The target is the probable transcription factor PqrA from Proteus vulgaris.

Target sequence: MAENVVNDILKWLETQLQRNEGIKIDTIANKSGYSKWHLQRIFKDFKGCTLGEYVRKRRLLEAAKSLQEKDMSILDIALMYGFSSQATFTRIFKKHFNTTPAKFRENGTMPDTHCFMSCETH

Starting minibinder sequence: QSREEVIELIRAILRTAFAVKHHHRHHHHHHHHLERITAELVRLAAKVLRANGLEFREFKRIFRASAQ

Modelled complex:
């Protein structure tokens, strides 16, 4: 039951992220009968990270896809995703992908989305 | 403002950002100041897009076209 609620939230979130719309958790709350505070808590309990952290990791996956399309410079990709510099983008990308954007562009493989988006809880 | 007017504003901001970026490549000793201005202009364009309810895929399309 709680797992089905989390899966519904994730499906809804991915739709909202693709549309770049504000997160309207109230819609899920109205349909499910849960408060929006409870839904955000369920999300954090199941994913191990906040909604904001999930959104940021999702955008980093999109940046990785952009690297593989090879139609933009690494600097332009960093700028498009809101990084202040290529150096900052490289540091953050390397933290999450364990390789530089340049190496990822050359021979990187997209990670499994489920595993990558998972926030480890200890 | 109409959707088309918002898109033209975003294009204008991004055109300015790419002009600053191009100028940066020709003046090595101003690099971090101009780099910051470039990033701020791109973020401003993204804020305009979000404030007007446009989707990020629209921003990617306009950005790619402006980078040409």
């Amino acid at each position: 039951m709680a797992e089905n609620v989390v899966n519904d939230i994730l499906k809804w979130l991915e739709t909202q992220l693709q549309r770049n719309e504000g997160i309207k958790i109230d819609t899920i709350a109205n349909k499910s009968g849960y408060s929006k505070w409870h839904l955000q808590r369920i999300f954090k309990d199941f994913k191990g990270c906040t909604l904001g952290e999930y959104v940021r990791k999702r955008r980093l996956l999109e940046a990785a896809k952009s690297l593989q399309e090879k139609d933009m410079s690494i600097l332009d990709i960093a700028l498009m995703y809101g990084f202040s510099s290529q150096a900052t983008f490289t540091r953050i990308f390397k933290k999450h992908f364990n390789t530089t954007p340049a190496k990822f562009r050359e021979n990187g493989t997209m990670p499994d989305t489920h595993c990558f988006m998972s926030c480890e809880t200890h | 403002q109409s959707r088309e007017e918002v898109i033209e504003l975003i294009r204008a901001i991004l055109r300015t950002a790419f002009a600053v970026k191009h100028h940066h490549r020709h003046h090595h000793h101003h690099h971090h100041h101009l780099e910051r201005i470039t990033a701020e202009l791109v973020r401003l364009a993204a804020k305009v897009l979000r404030a007007n309810g446009l989707e990020f895929r629209e921003f990617k399309r306009i950005f790619r076209a402006s980078a040409q």

All structures and outcomes here are computed predictions rather than measurements.

## Trial 1: E35V, V42Y, R64K

Binder E35 rests on target S85 and V42 on target L79, while R64 forms salt bridges with target E69 and D71 and touches M72. The model estimates that these substitutions greatly diminish binding. No reliable pose emerges, but tyrosine may crowd the interface, and the shorter lysine may bridge the acids poorly.

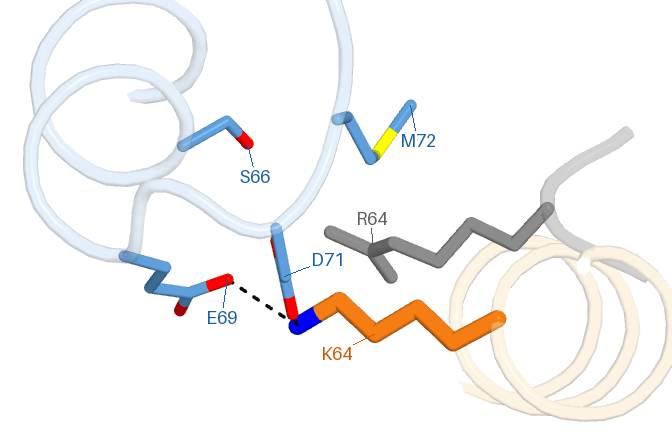
R64K with target S66, E69, D71 and M72; old side chains are gray, new ones orange and target residues blue. Throughout, dashed lines are the polar contacts of just the one model drawn; a bond that most other predictions lack is treated as absent in the text.

## Trial 2: K21R, T38V

Binder K21 touches target L75 and pairs with D76, while T38 leans on target L79. With both substitutions, the binder is predicted to bind about as before. R21 keeps the salt bridge, and the pose shifts away from target L79 toward N20 and E21. Gains and losses may cancel, and the start remains the working design.

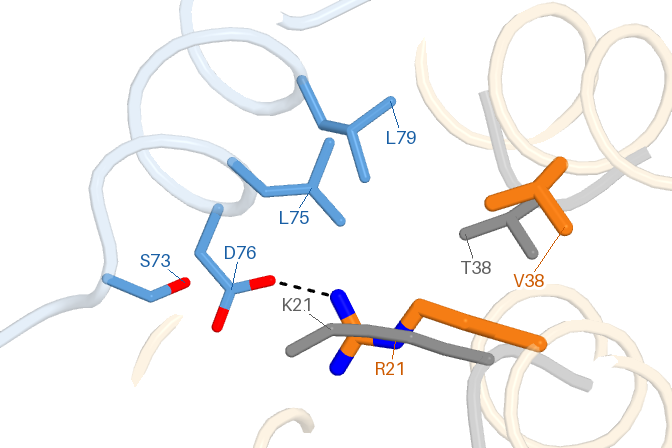
K21R and T38V with target S73, L75, D76 and L79.

## Trial 3: V42S, F56Y, F63V

Binder V42 meets target L79, F56 meets target R59 and Y81, and F63 covers target M72, D76, L79 and M80. In the model, the substitutions appear to impair binding severely. The binder's placement is uncertain, perhaps because smaller side chains at 42 and 63 strip away hydrophobic packing.

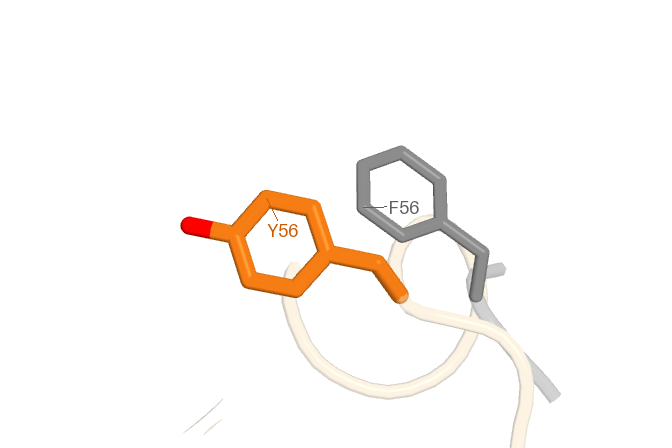
F56Y, with the old binder overlaid on the new pose and no target residue near enough to draw.

## Trial 4: A39F, E55Y, F56N

Binder A39 sits against target S84, E55 pairs with target R19, and F56 lies on target R59 and Y81. Against the working design, this set likely loses heavily on predicted binding. Without a dependable pose, crowding at 39 and lost aromatic packing at 56 are only guesses.

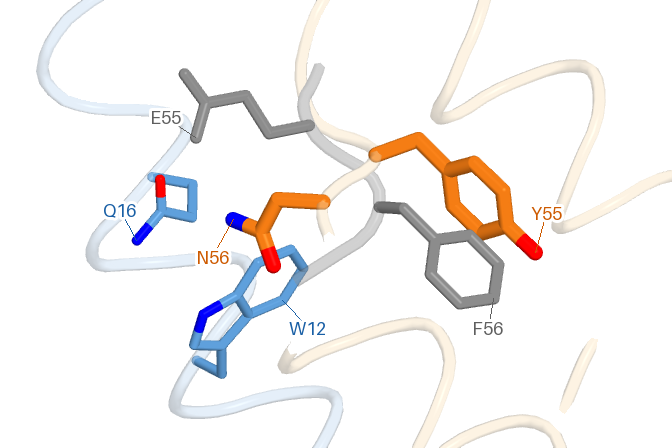
F56N and E55Y with target W12 and Q16, the old binder overlaid on the new pose.

## Trial 5: A39K, E55D, K60R

Binder A39, E55 and K60 touch target S84, R19 and M80, respectively. The modelled variant probably binds far less strongly. It has no clear docking position. The substitutions at 55 and 60 preserve charge, so the long lysine at 39 is a plausible but unproven cause.

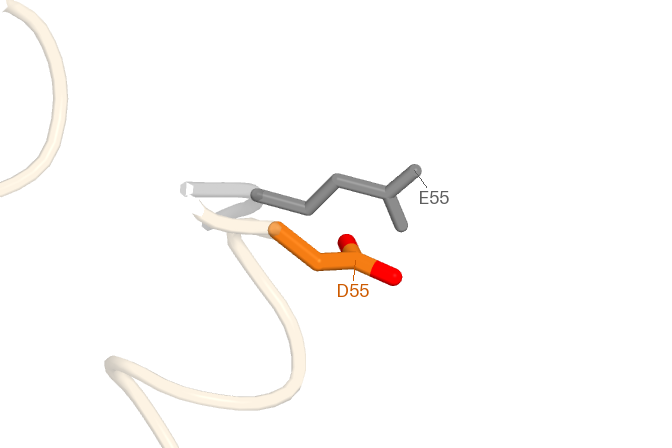
E55D, with the old binder overlaid on the new pose and no target residue within drawing range.

## Trial 6: E55L, E58D

Binder E55, in a loop, forms a salt bridge with target R19, while E58 on helix 3 has no lasting contact. Relative to the working design, the pair makes the predicted interaction stronger. L55 still lies against target R19, so leucine may suit the nonpolar stem of that arginine, though its effect is not isolated. Both substitutions carry forward.

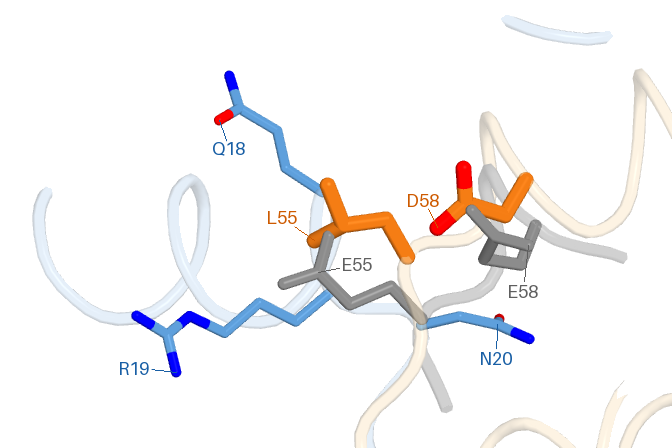
E55L and E58D with target Q18, R19 and N20.

## Trial 7: K21R, T38A, F56N

Binder K21 pairs with target D76, T38 touches target L79, and F56 now rests on target N20 and Y81. The model estimates that the substitutions sharply reduce binding. The pose is unreliable. Since K21R is tolerated in trial 2, reduced packing at 38 or 56 seems the likelier cause.

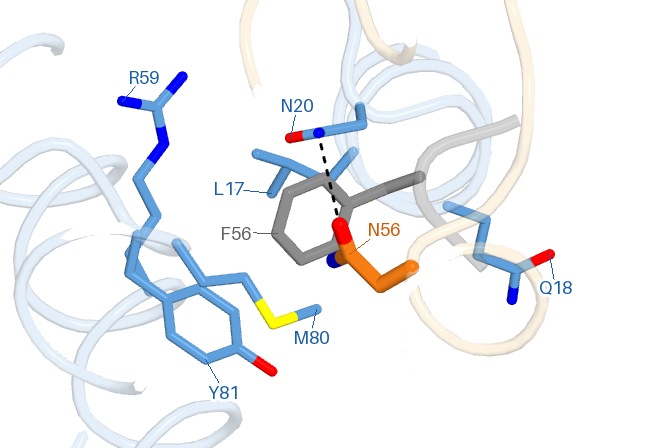
F56N with target L17, Q18, N20, R59, M80 and Y81.

## Trial 8: K21R, E35K, F56N

Binder K21 contacts target L75 and D76, E35 target S85, and F56 target N20 and Y81. With these substitutions, the binder is expected to bind much less readily. No convincing complex forms, leaving both the charge reversal at 35 and the missing ring at 56 as suspects.

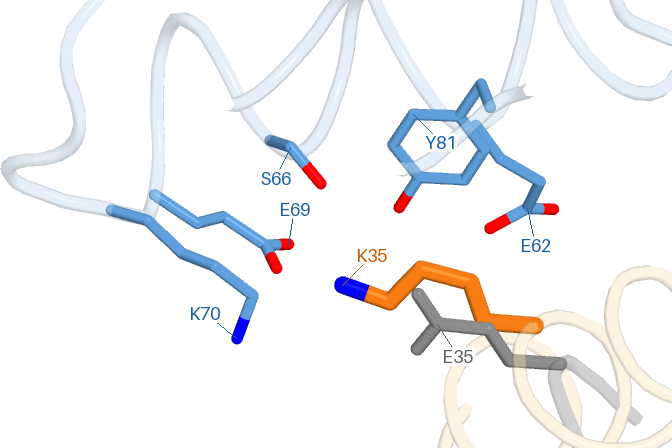
E35K with target E62, S66, E69, K70 and Y81, the old binder overlaid on the new pose.

## Trial 9: E35H, F56L

Binder E35 on helix 2 touches target S85, and F56 on helix 3 touches target N20 and Y81. The pair appears to impair predicted binding greatly. Docking is uncertain: leucine may be a poor stand-in for a flat ring, or the glutamate may matter.

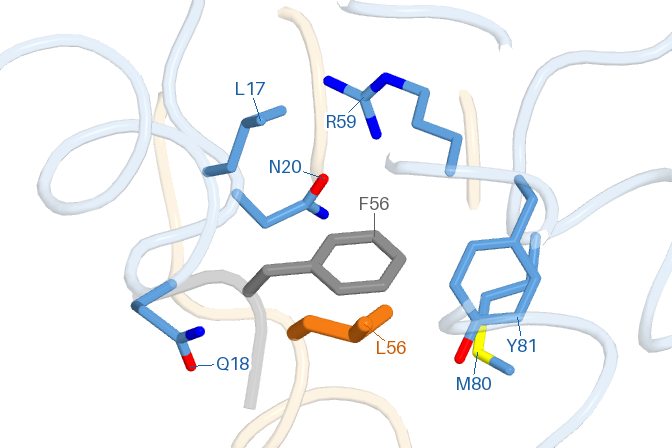
F56L with target L17, Q18, N20, R59, M80 and Y81.

## Trial 10: F18E, R43Q, L55D

Binder F18 grazes target D76, R43 hydrogen-bonds to the backbone of target G82, and L55 rests on target R19. Against the working design, this set likely loses badly on computed binding. There is no trustworthy pose, but E18 could repel target D76, and D55 gives up leucine's nonpolar surface.

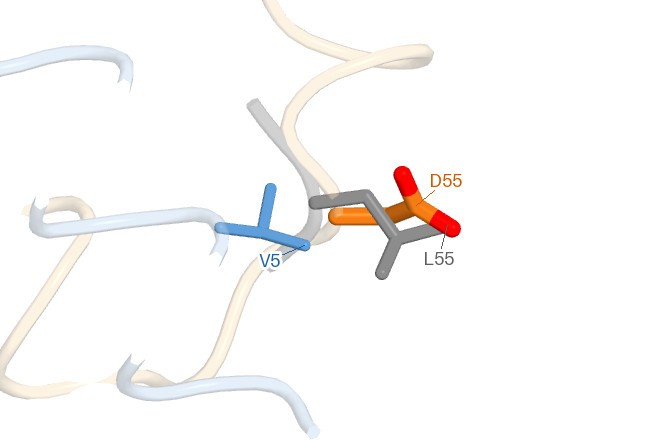
L55D with target V5, the old binder overlaid on the new pose.

## Trial 11: K21R, R57E, F63Y

Binder K21 pairs with target D76, R57 brushes target Q18, and F63 covers target M72, D76, L79 and M80. The modelled variant probably binds more strongly, and it becomes the working design.

In a shifted pose, R21 keeps the salt bridge, and Y63 lies on target M72 while hydrogen-bonding to D76. Binder R43 also reaches the backbone of target S84. Tyrosine plausibly suits a site where a methionine borders an acid, but cannot take sole credit. E57 ends up near the like-charged target E69, so it may be merely tolerated.

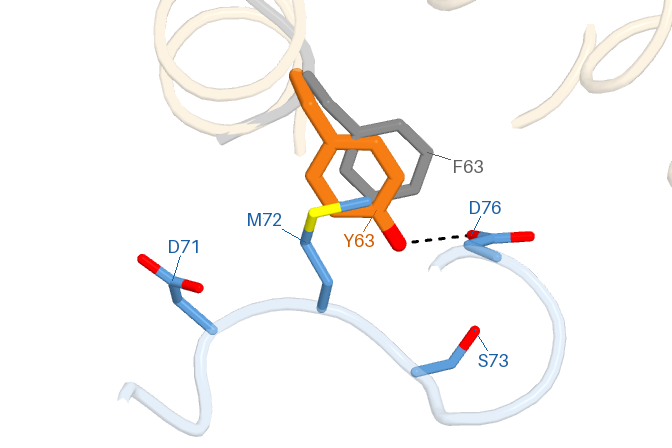
F63Y with target D71, M72, S73 and D76, the old binder overlaid on the new pose.

## Trial 12: A46Y, L49Y, L55N

Binder A46 hydrogen-bonds through its backbone to target N20, which L49 also touches, and L55 lies on target Q18 and R19. Relative to the working design, the substitutions make the predicted interaction much weaker. The pose is unresolved, though two tyrosines on this face of helix 2 may be too bulky.

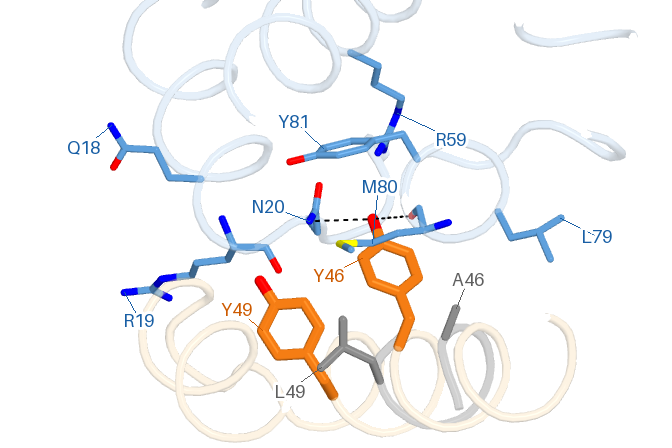
A46Y and L49Y with target residues including Q18, R19, N20 and M80.

## Trial 13: H23Y, L49Q, F56N

Binder H23 has no persistent contact, L49 touches target N20, and F56 nestles among target Q18, N20, R59, M80 and Y81. The model estimates that the substitutions boost binding, and all three carry forward.

N56 hydrogen-bonds to the backbone of target L17, Q18 and N20, while Q49 only skims the target and Y23 stays uninvolved. An amide that satisfies exposed backbone is an appealing explanation. However, F56N also appears in the losing trials 4, 7 and 8, so any benefit probably depends on the shifted pose or the accompanying substitutions.

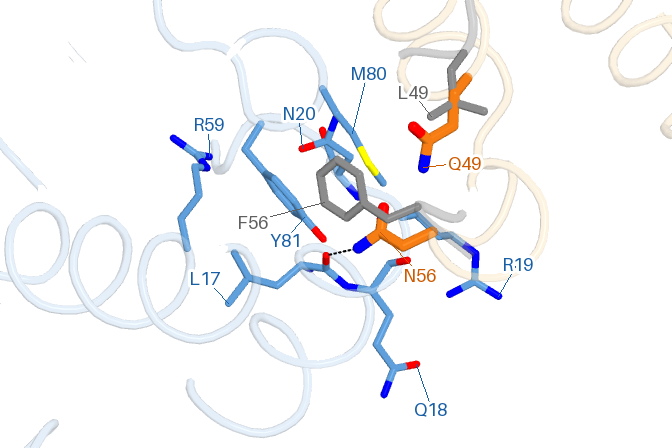
F56N and L49Q with target residues including L17, Q18, R19, N20 and M80.

## Trial 14: R21M, L55Y, R64H

Binder R21 pairs with target D76, L55 touches target R19, and R64 bridges target E69 and D71. With these substitutions, the binder is predicted to bind far less readily. It finds no settled position, plausibly because it loses positive charges facing the target's acids.

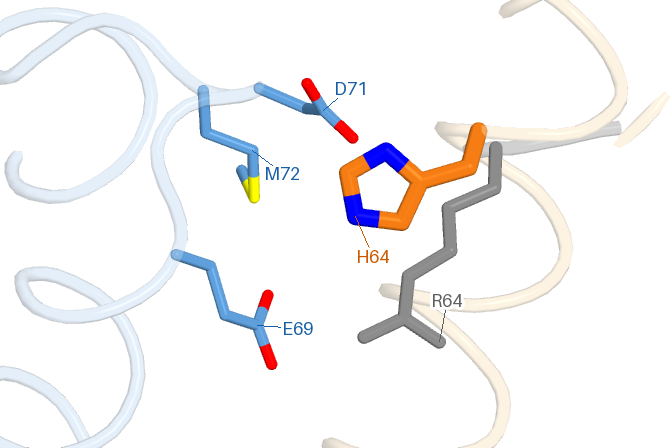
R64H with target E69, D71 and M72, the old binder overlaid on the new pose.

## Trial 15: H33R, Q49N

Binder H33 makes no regular contact, and Q49 lightly brushes target R19, N20 and M80. The pair appears to impair modelled binding severely. Neither new side chain holds onto the target, and binder G53 and L55 let go of target R19. Other contacts form, however, so the contacts do not explain the size of the drop.

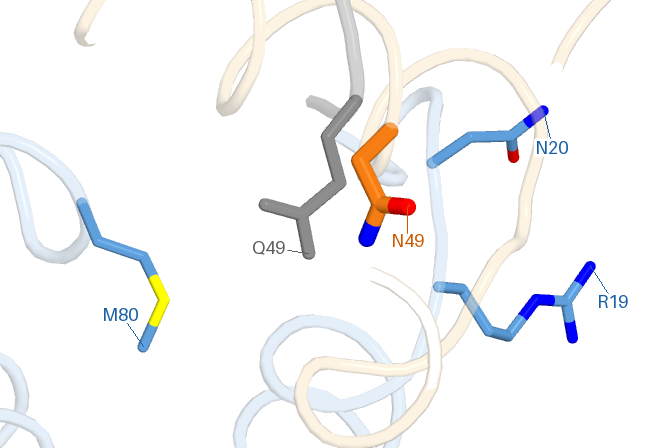
Q49N with target R19, N20 and M80.

## Trial 16: R43Q, G53H, K60I

Binder R43 hydrogen-bonds to the backbone of target S84, and the G53 backbone to target R19. Binder K60 engages target S66, E69, M72 and M80. Against the working design, this set likely ties on predicted binding, and it is not kept. I60 makes only glancing contact, but Q43 meets target L79, H53 hydrogen-bonds to target E21, and E57 pairs with target K65, which may compensate.

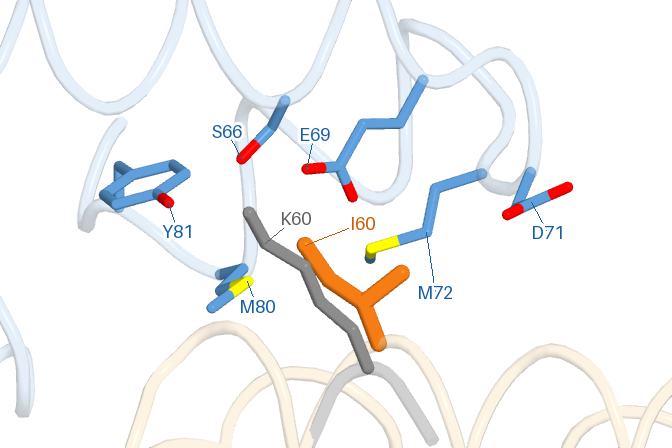
K60I with target S66, E69, D71, M72, M80 and Y81.

## Trial 17: V42I, G53Q

Binder V42 sits against target D76 and L79, and the G53 backbone hydrogen-bonds to target R19. The modelled variant probably binds much less strongly. Its pose is doubtful. Because position 53 accepts histidine in trial 16, extra bulk at 42 seems the likelier problem.

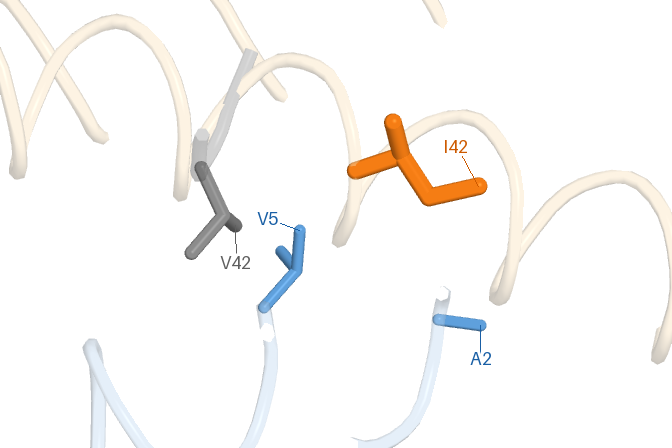
V42I with target A2 and V5, the old binder overlaid on the new pose.

## The final design and what the target wants

The best design comes from trial 13 and carries K21R, H23Y, L49Q, E55L, F56N, R57E, E58D and F63Y. It is predicted to bind far better than the start, with moderate confidence in its interface.

Final sequence: QSREEVIELIRAILRTAFAVRHYHRHHHHHHHHLERITAELVRLAAKVQRANGLLNEDFKRIYRASAQ

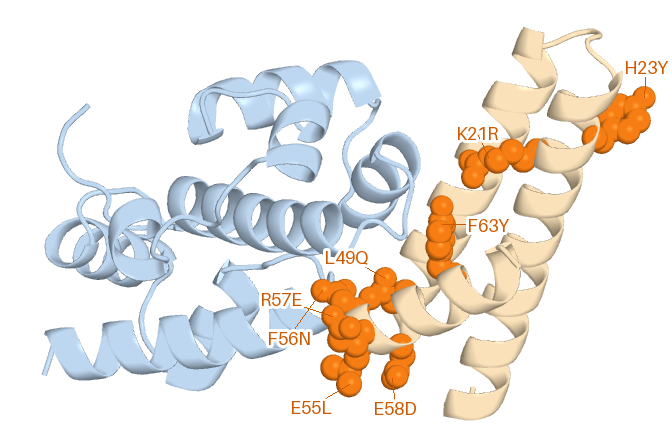
The final complex, with the target pale blue, the binder pale orange and side chains that differ from the start as orange spheres.

The predictions favor positive side chains at binder positions 21, 60 and 64, facing target D76, E69 and D71. They also favor nonpolar packing from binder V42, A46 and F59 around target L79 and M80, plus a tyrosine at 63 that can both cover target M72 and hydrogen-bond to D76. Along target L17 to N20, the preferred binder combination is leucine at 55, asparagine at 56 and glutamine at 49, with the asparagine succeeding only in this setting.

The predictions argue against bulk at 39 or 46, replacing V42, shortening Q49, and removing the positive charges at 21 and 64. Every trial combines substitutions, so each of these position-specific lessons remains an inference.